Side-chain replacements in a nanobody against a Streptomycetaceae alpha/beta fold hydrolase

The starting design is a 118-residue nanobody, modelled against an alpha/beta fold hydrolase from Streptomycetaceae, possibly just one domain of it. Every structure and every verdict on binding here is computed, not measured.

Target: MPALHHLLTSDADIAFWDEGEGDAVLLVHGSFGADWFAPLAGLLPGLRVVRTHRAGYGRSRDRSGRLSVTGHTRHLAEVLGAQGIGQAHVVGHSTGGTHALQLAAAHPGIVRSMVLVEAALP

Starting nanobody: QVQLVESGGGLVQAGGSLRLSCAASGSNSRIIDAGWYRQAPGKQRDFLAVIFSTGSTRYADSVKGRFTISRDNAKNTAYLQMNSLKVEDTAVYYCAAEIGDDYLDFYWGQGTQVTVSS

Predicted structure:
């Protein structure tokens, strides 16, 4: 039932899942577990859960050779945009927390709330 | 150019201990998160442990209670203390780290062999 999707951007091929209905939640993994949030994604009834693999991790491919924090953050915004999601709650683990914070700073209307778990602070 | 260099591997008898070190060097080489993996011949590279910038740690079930990851930020180094070693722990051990710059690049070390004899 959970369908794997891919978004081809200018510099990456981003694997993601978009499951459920309701308020959107974006789950952002860190460096040591691309599927870190896979178990949680199945336990959030009543929410629309978006989970990505960051470029160069898991099922995603980095086509640029080197992506900055800004580049990884742009991919999150692009996935949300491609899925028609104007606002999301964002949960970031480890360096995924860095990307969640940057998403809020760079795209101030897109992040509805934020949960940071063991987050790397810039 | 950032380099991760592992050290401390070698031959040890079952029940023994080894301490692996992973030092990061180069411009903008500050370790953010660090982890250890291992790969036995013919097997996938397996996750063992991670230490996050907050100091919190996570372990694979197979090594929990026997292995301890730690770090020394002043030396830009992560460690893996391996106790109660078993023959099944024989593998090449790899350090991995996310390095703090504008890119948050992820690096692997070259690996160090650990051989546990019965």
């Amino acid at each position: 039932m959970p369908a794997l999707h891919h978004l081809l951007t200018s510099d990456a091929d981003i694997a993601f899942w978009d499951e459920g209905e309701g308020d959107a939640v974006l789950l952002v993994h860190g460096s040591f577990g691309a599927d870190w949030f896979a178990p949680l994604a199945g336990l959030l009834p009543g929410l629309r859960v978006v989970r990505t693999h960051r470029a160069g991790y898991g099922r995603s491919r980095d086509r640029s050779g080197r992506l900055s924090v800004t580049g990884h953050t742009r991919h999150l915004a692009e996935v949300l945009g491609a899925q028609g999601i104007g606002q999301a709650h964002v949960v970031g683990h480890s360096t995924g927390g860095t990307h969640a914070l940057q998403l809020a700073a760079a795209h101030p209307g897109i992040v509805r709330s934020m949960v940071l778990v063991e987050a790397a602070l810039p | 150019q950032v380099q991760l260099v592992e050290s401390g591997g070698g031959l040890v008898q079952a029940g023994g201990s080894l301490r692996l070190s992973c030092a990061a060097s180069g411009s903008n080489s500050r370790i953010i998160d660090a982890g250890w993996y291992r790969q036995a011949p013919g097997k996938q590279r397996d996750f063992l442990a991670v230490i996050f910038s907050t100091g919190s740690t996570r372990y694979a079930d197979s090594v929990k209670g026997r292995f301890t990851i730690s770090r020394d930020n002043a030396k830009n180094t992560a460690y893996l203390q391996m106790n109660s070693l078993k023959v099944e722990d024989t593998a090449v051990y790899y350090c991995a780290a996310e390095i703090g710059d504008d890119y948050l690049d992820f690096y692997w070390g070259q690996g160090t062999q650990v051989t546990v004899s019965s």

Numbering is sequential along each chain rather than by an antibody scheme. The nanobody surrounds target Phe32 with Asp33, Tyr37, Val50 and Phe106. Its CDR2 loop lies against target Trp36, His93, Ser94 and Glu118, while CDR3 reaches Ser31, Arg54, Thr95 and the stretch from Arg66 to Val69. This design is the first running best, and all replacements are in the nanobody.

1. Q: Asp33 in CDR1 touches target Phe32 and hydrogen-bonds to Ser94, while Thr54 in CDR2 meets target Glu118. What follows from Asp33 to Glu with Thr54 to Ser?

A: The design ranks worse and has no reliable pose. The longer acid may overshoot Ser94, or serine may offer Glu118 too little surface.

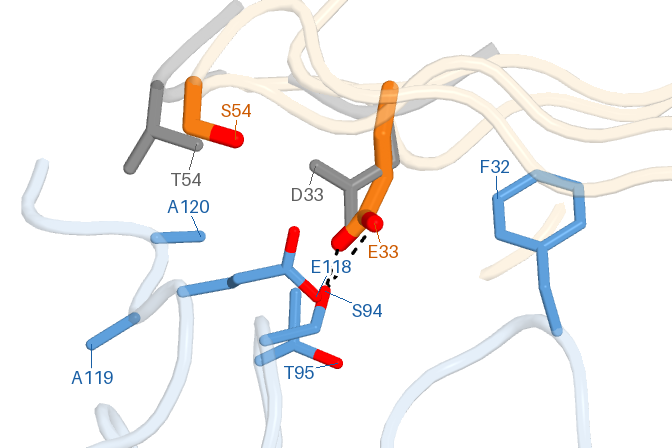
Asp33 to Glu and Thr54 to Ser near target Phe32, Ser94 and Glu118, with old side chains gray, new ones orange and target residues blue. These views use one predicted model apiece and draw its polar contacts as dashes; some don't hold up in repeat predictions, and the text doesn't count them.

2. Q: What does Thr54 to Val do alone, beside target Glu118?

A: The modelled interaction gets stronger, making this the running best. Valine keeps the Glu118 contact, and nanobody Glu98 gains a hydrogen bond to target Tyr57. Valine has threonine's branched shape without the hydroxyl, so a nonpolar group probably suits this spot.

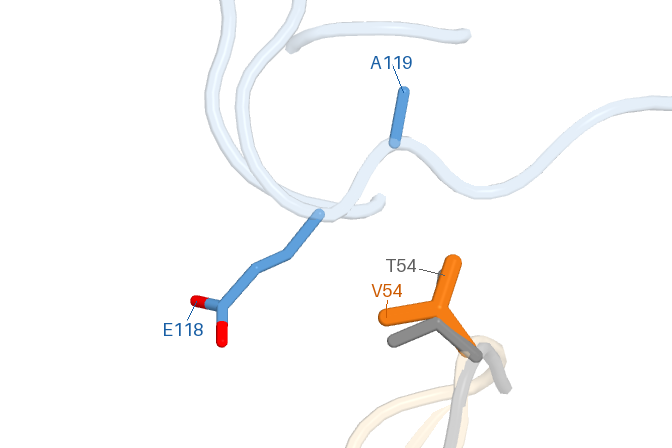
Thr54 to Val beside target Glu118 and Ala119.

3. Q: In CDR3, Ala96 grazes target Phe32 and Asp105 forms a salt bridge with target Arg66. How does Ala96 to Tyr with Asp105 to Gly fare?

A: It ranks far worse, and its placement is uncertain. Tyrosine may crowd Phe32, while glycine gives up the charge pair and may loosen the loop.

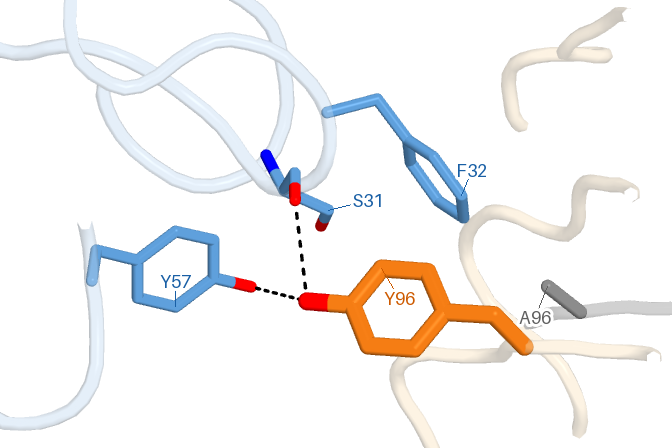
Ala96 to Tyr near target Ser31, Phe32 and Tyr57.

4. Q: Phe52 in CDR2 rests against target Trp36, His93, Ser94 and Glu118, and Leu104 in CDR3 against target Val69 and Thr95. What about Phe52 to His with Leu104 to Phe?

A: The pair is computed to be unfavorable, with no dependable pose. Histidine is smaller and more polar than the ring it replaces, and phenylalanine may fit leucine's space poorly.

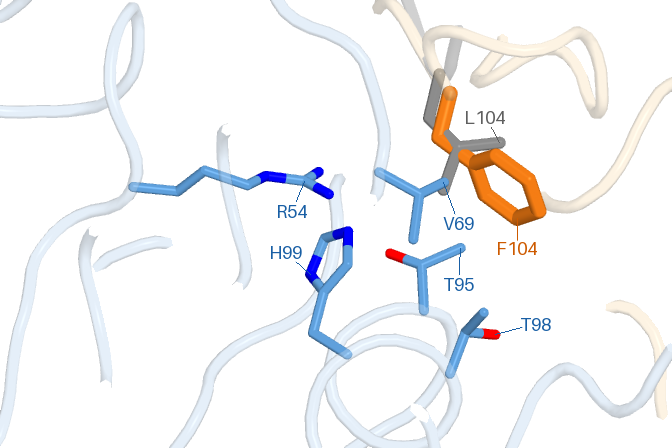
Leu104 to Phe near target Val69, Thr95 and His99.

5. Q: Asp102 in CDR3 shares a backbone hydrogen bond with target Val69. What happens with Asp102 to Leu plus Phe52 to Gln, at the Trp36 and His93 patch?

A: The modelled interaction gets much weaker, and no pose is convincing. Losing the aromatic ring is a plausible cause, though leucine could also alter the loop's shape.

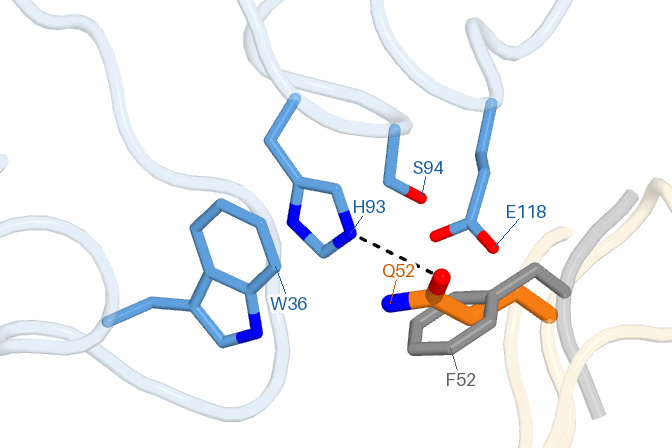
Phe52 to Gln among target Trp36, His93, Ser94 and Glu118.

6. Q: Glu98 in CDR3 hydrogen-bonds to target Ser31, Tyr57 and Thr95 and pairs with Arg54. What comes of Glu98 to Asp with Phe52 to Leu, again beside Trp36 and His93?

A: The pair is predicted to be tolerated, ranking about level with the running best, which stays. Leu52 loses Trp36 and His93. Asp98 still bonds to Ser31 and touches Thr95 but misses Arg54 and Tyr57. Other contacts shift, with nanobody Arg58 and Ala96 engaging target Phe32, which may offset the losses.

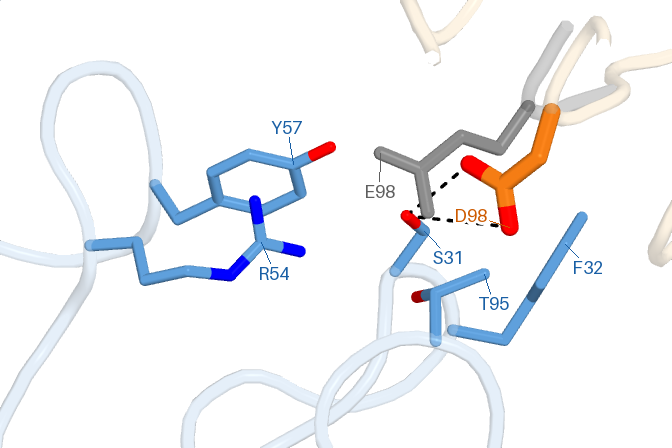
Glu98 to Asp among target Ser31, Arg54, Tyr57 and Thr95.

7. Q: And Phe52 to Leu alone, at that same patch?

A: This design ranks worse. Leucine retains target Ser94 and Glu118 but loses Trp36 and His93, suggesting that the ring's reach matters. Asp98 apparently compensated in the previous design, though it is never tried alone.

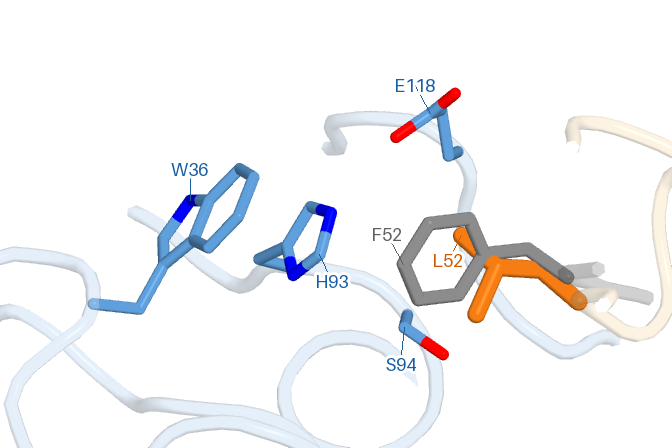
Phe52 to Leu facing target Trp36, His93, Ser94 and Glu118.

8. Q: Ala34 in CDR1 lightly brushes target Phe32. What if Ala34 to Pro accompanies Phe52 to Leu?

A: The combination is predicted to be severely damaging, without a trustworthy pose. The drop exceeds that for Leu52 alone, perhaps because proline distorts the backbone beside Phe32.

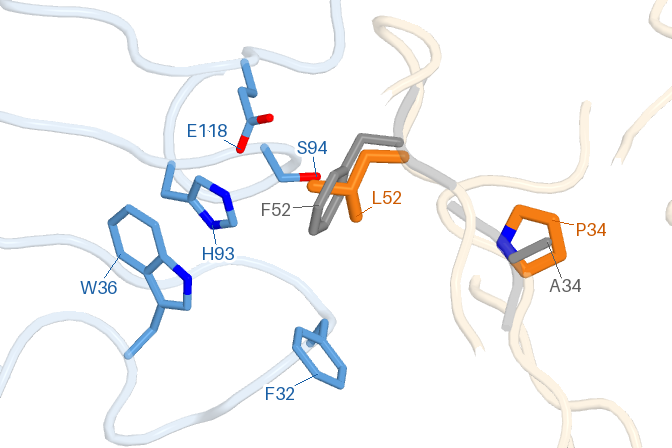
Phe52 to Leu and Ala34 to Pro near target Phe32, Trp36 and His93.

9. Q: Gly35 in CDR1 sits at the edge of target Phe32, and Val54 contacts target Glu118. How do Gly35 to Leu and Val54 to Leu perform?

A: They rank far worse, and the complex cannot be placed with confidence. Both add bulk, and position 35 may have no room for it, but their effects are not separated.

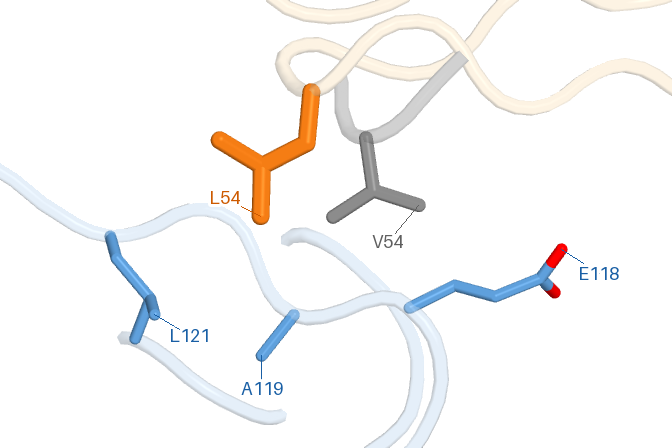
Val54 to Leu near target Glu118, Ala119 and Leu121.

10. Q: Glu98 and Asp105 pair with target Arg54 and Arg66, respectively. What is the effect of Glu98 to Gln with Asp105 to Phe?

A: The modelled interaction gets weaker and the pose becomes doubtful. Removing both negative charges from beside arginines is the likely reason.

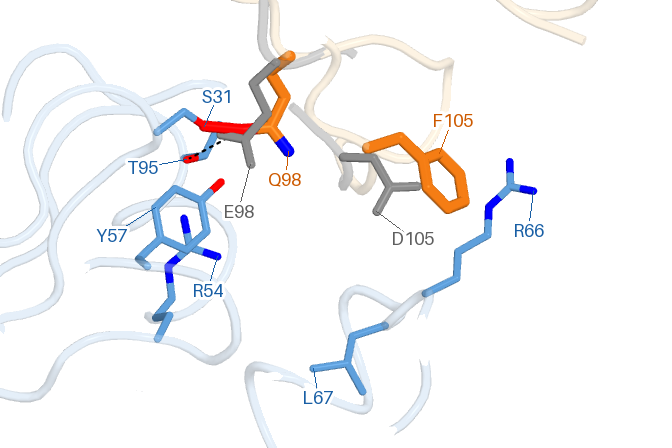
Glu98 to Gln and Asp105 to Phe near target Arg54, Tyr57 and Arg66.

11. Q: Phe52 covers target Trp36 and His93, and Asp105 faces target Arg66. Where does Phe52 to Ser with Asp105 to Arg land?

A: It ranks far worse, with no settled pose. Serine probably leaves a gap, and the new arginine may repel Arg66.

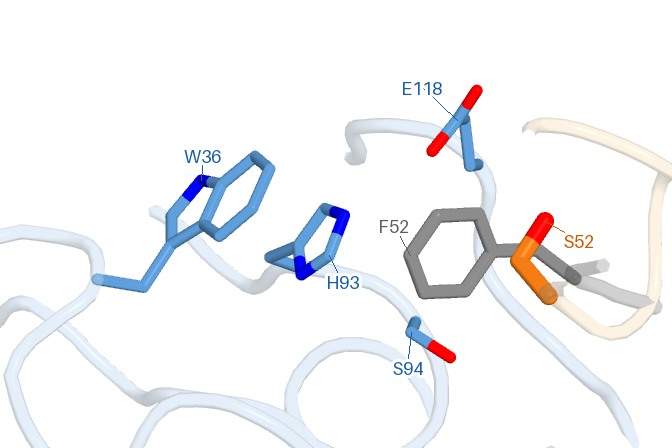
Phe52 to Ser near target Trp36, His93, Ser94 and Glu118.

12. Q: Ala34 and Gly35 each just reach target Phe32. What results from Ala34 to Tyr with Gly35 to Val?

A: This is computed to be highly unfavorable, and no credible pose emerges. The larger side chains may crowd Phe32 or disturb the nanobody's own fold.

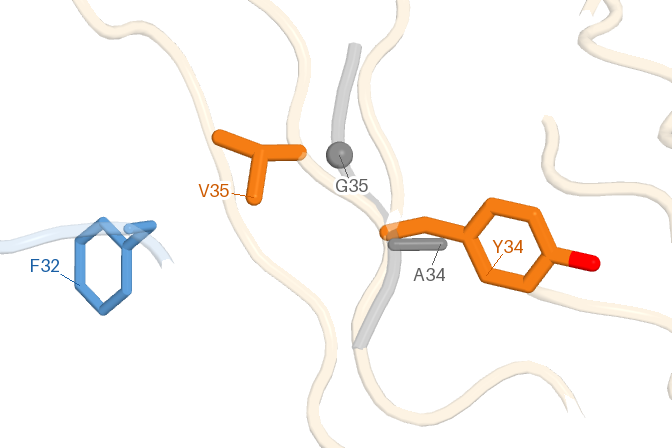
Gly35 to Val and Ala34 to Tyr beside target Phe32.

13. Q: Tyr103 in CDR3 lies along target Arg66, Leu67 and Ser68. What does Tyr103 to Asp do?

A: The replacement is predicted to be damaging. Aspartate touches only Ser68, and nanobody Asp33 loses a hydrogen bond to target Ser31. Covering this loop seems to matter more than offering Arg66 another acid.

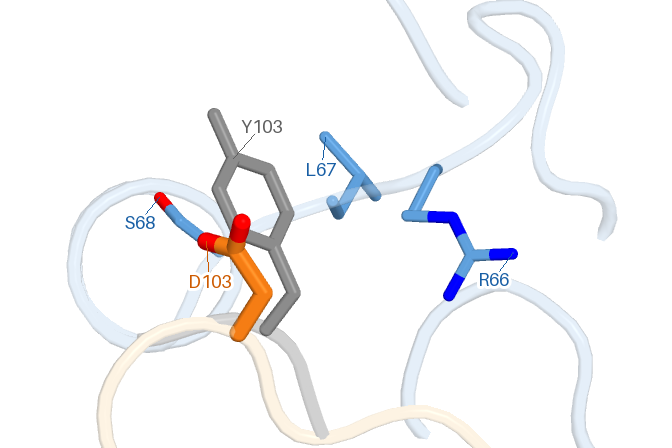
Tyr103 to Asp along target Arg66, Leu67 and Ser68.

14. Q: In CDR3, Gly100 has no lasting target contact and Asp101 now only skims target Val69. How does Gly100 to Leu with Asp101 to Tyr compare?

A: It ranks far better and becomes the running best. Leu100 just reaches target Val69 and Pro122, and Tyr101 holds no contact, which hardly explains the gain. The loop may have shifted favorably: Leu104 gains a backbone hydrogen bond to target Leu67, while that between Asp102 and target Val69 disappears.

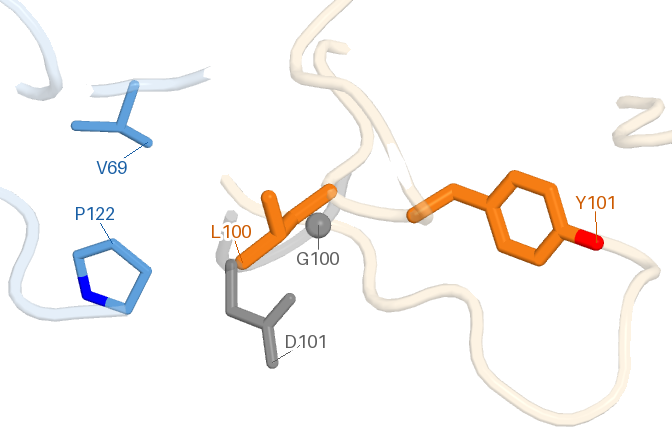
Gly100 to Leu and Asp101 to Tyr near target Val69 and Pro122.

15. Q: Tyr101 stays clear of the target, while Tyr103 now touches and hydrogen-bonds to target Arg66. What follows from Tyr101 to Asp with Tyr103 to Ile?

A: The pair is predicted to be advantageous and is carried into the running best. Asp101 has no persistent contact, and Ile103 leans on Arg66 without the hydrogen bond, so contacts leave the gain unexplained. Tyr101 looks dispensable, which points toward Leu100 in the previous design without proving its role.

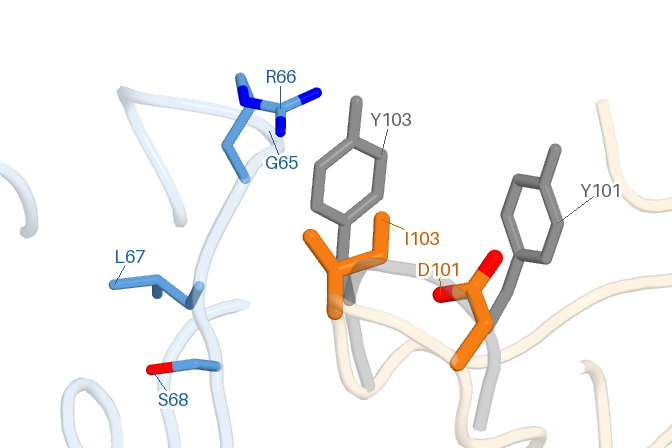
Tyr103 to Ile and Tyr101 to Asp near target Arg66, Leu67 and Ser68.

16. Q: Leu100 grazes target Val69, while Leu104 nestles against target Val69 and His72 and hydrogen-bonds through its backbone to Leu67 and His72. What about Leu100 to Gly with Leu104 to Gly?

A: The modelled interaction gets far weaker, and no reliable pose remains. Two glycines remove nonpolar surface and probably make CDR3 more flexible.

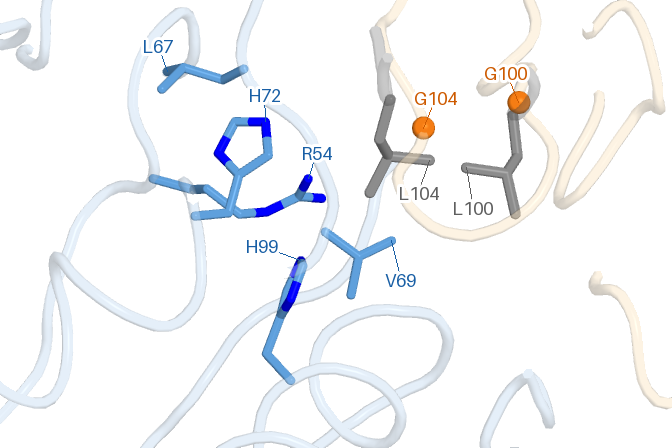
Leu104 to Gly and Leu100 to Gly near target Leu67, Val69 and His72, with the variant laid onto the earlier design's pose.

The overall best is design 15, carrying Thr54 to Val, Gly100 to Leu and Tyr103 to Ile. It ranks far better than the start, and its interface is predicted with confidence.

Final nanobody: QVQLVESGGGLVQAGGSLRLSCAASGSNSRIIDAGWYRQAPGKQRDFLAVIFSVGSTRYADSVKGRFTISRDNAKNTAYLQMNSLKVEDTAVYYCAAEILDDILDFYWGQGTQVTVSS

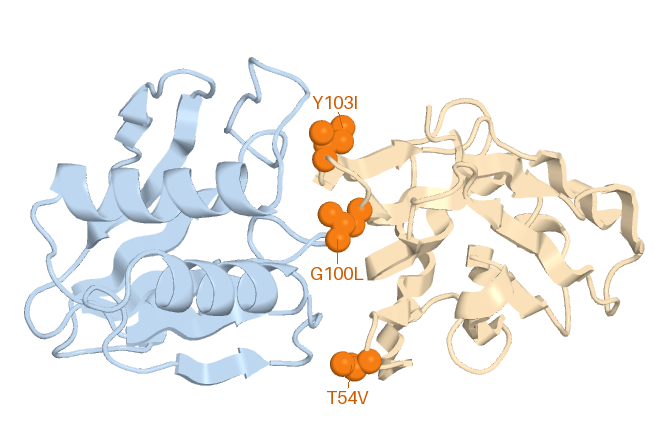
The final complex, with the target pale blue, the nanobody pale orange and side chains that differ from the start as orange spheres.

For this target, the predictions favor surrounding its Phe32 with nanobody Asp33, Tyr37, Val50 and Phe106, with small residues at 34, 35 and 96. They favor phenylalanine at 52 against target Trp36 and His93, and valine at 54 beside target Glu118, which also bonds to nanobody Ser56 and Arg58. An acid suits 98, near target Ser31, Arg54 and Thr95. The best CDR3 has leucine at 100, isoleucine at 103 against target Arg66, and leucine at 104 against target Val69 and His72. Asp105 is less certain, since it ends up without its salt bridge and near the like charge of target Asp62.

The predictions argue against shrinking Phe52 or putting aspartate at 103. On evidence from paired replacements only, they also discourage bulk or proline beside target Phe32, removing both acids at 98 and 105, and trading both CDR3 leucines for glycine.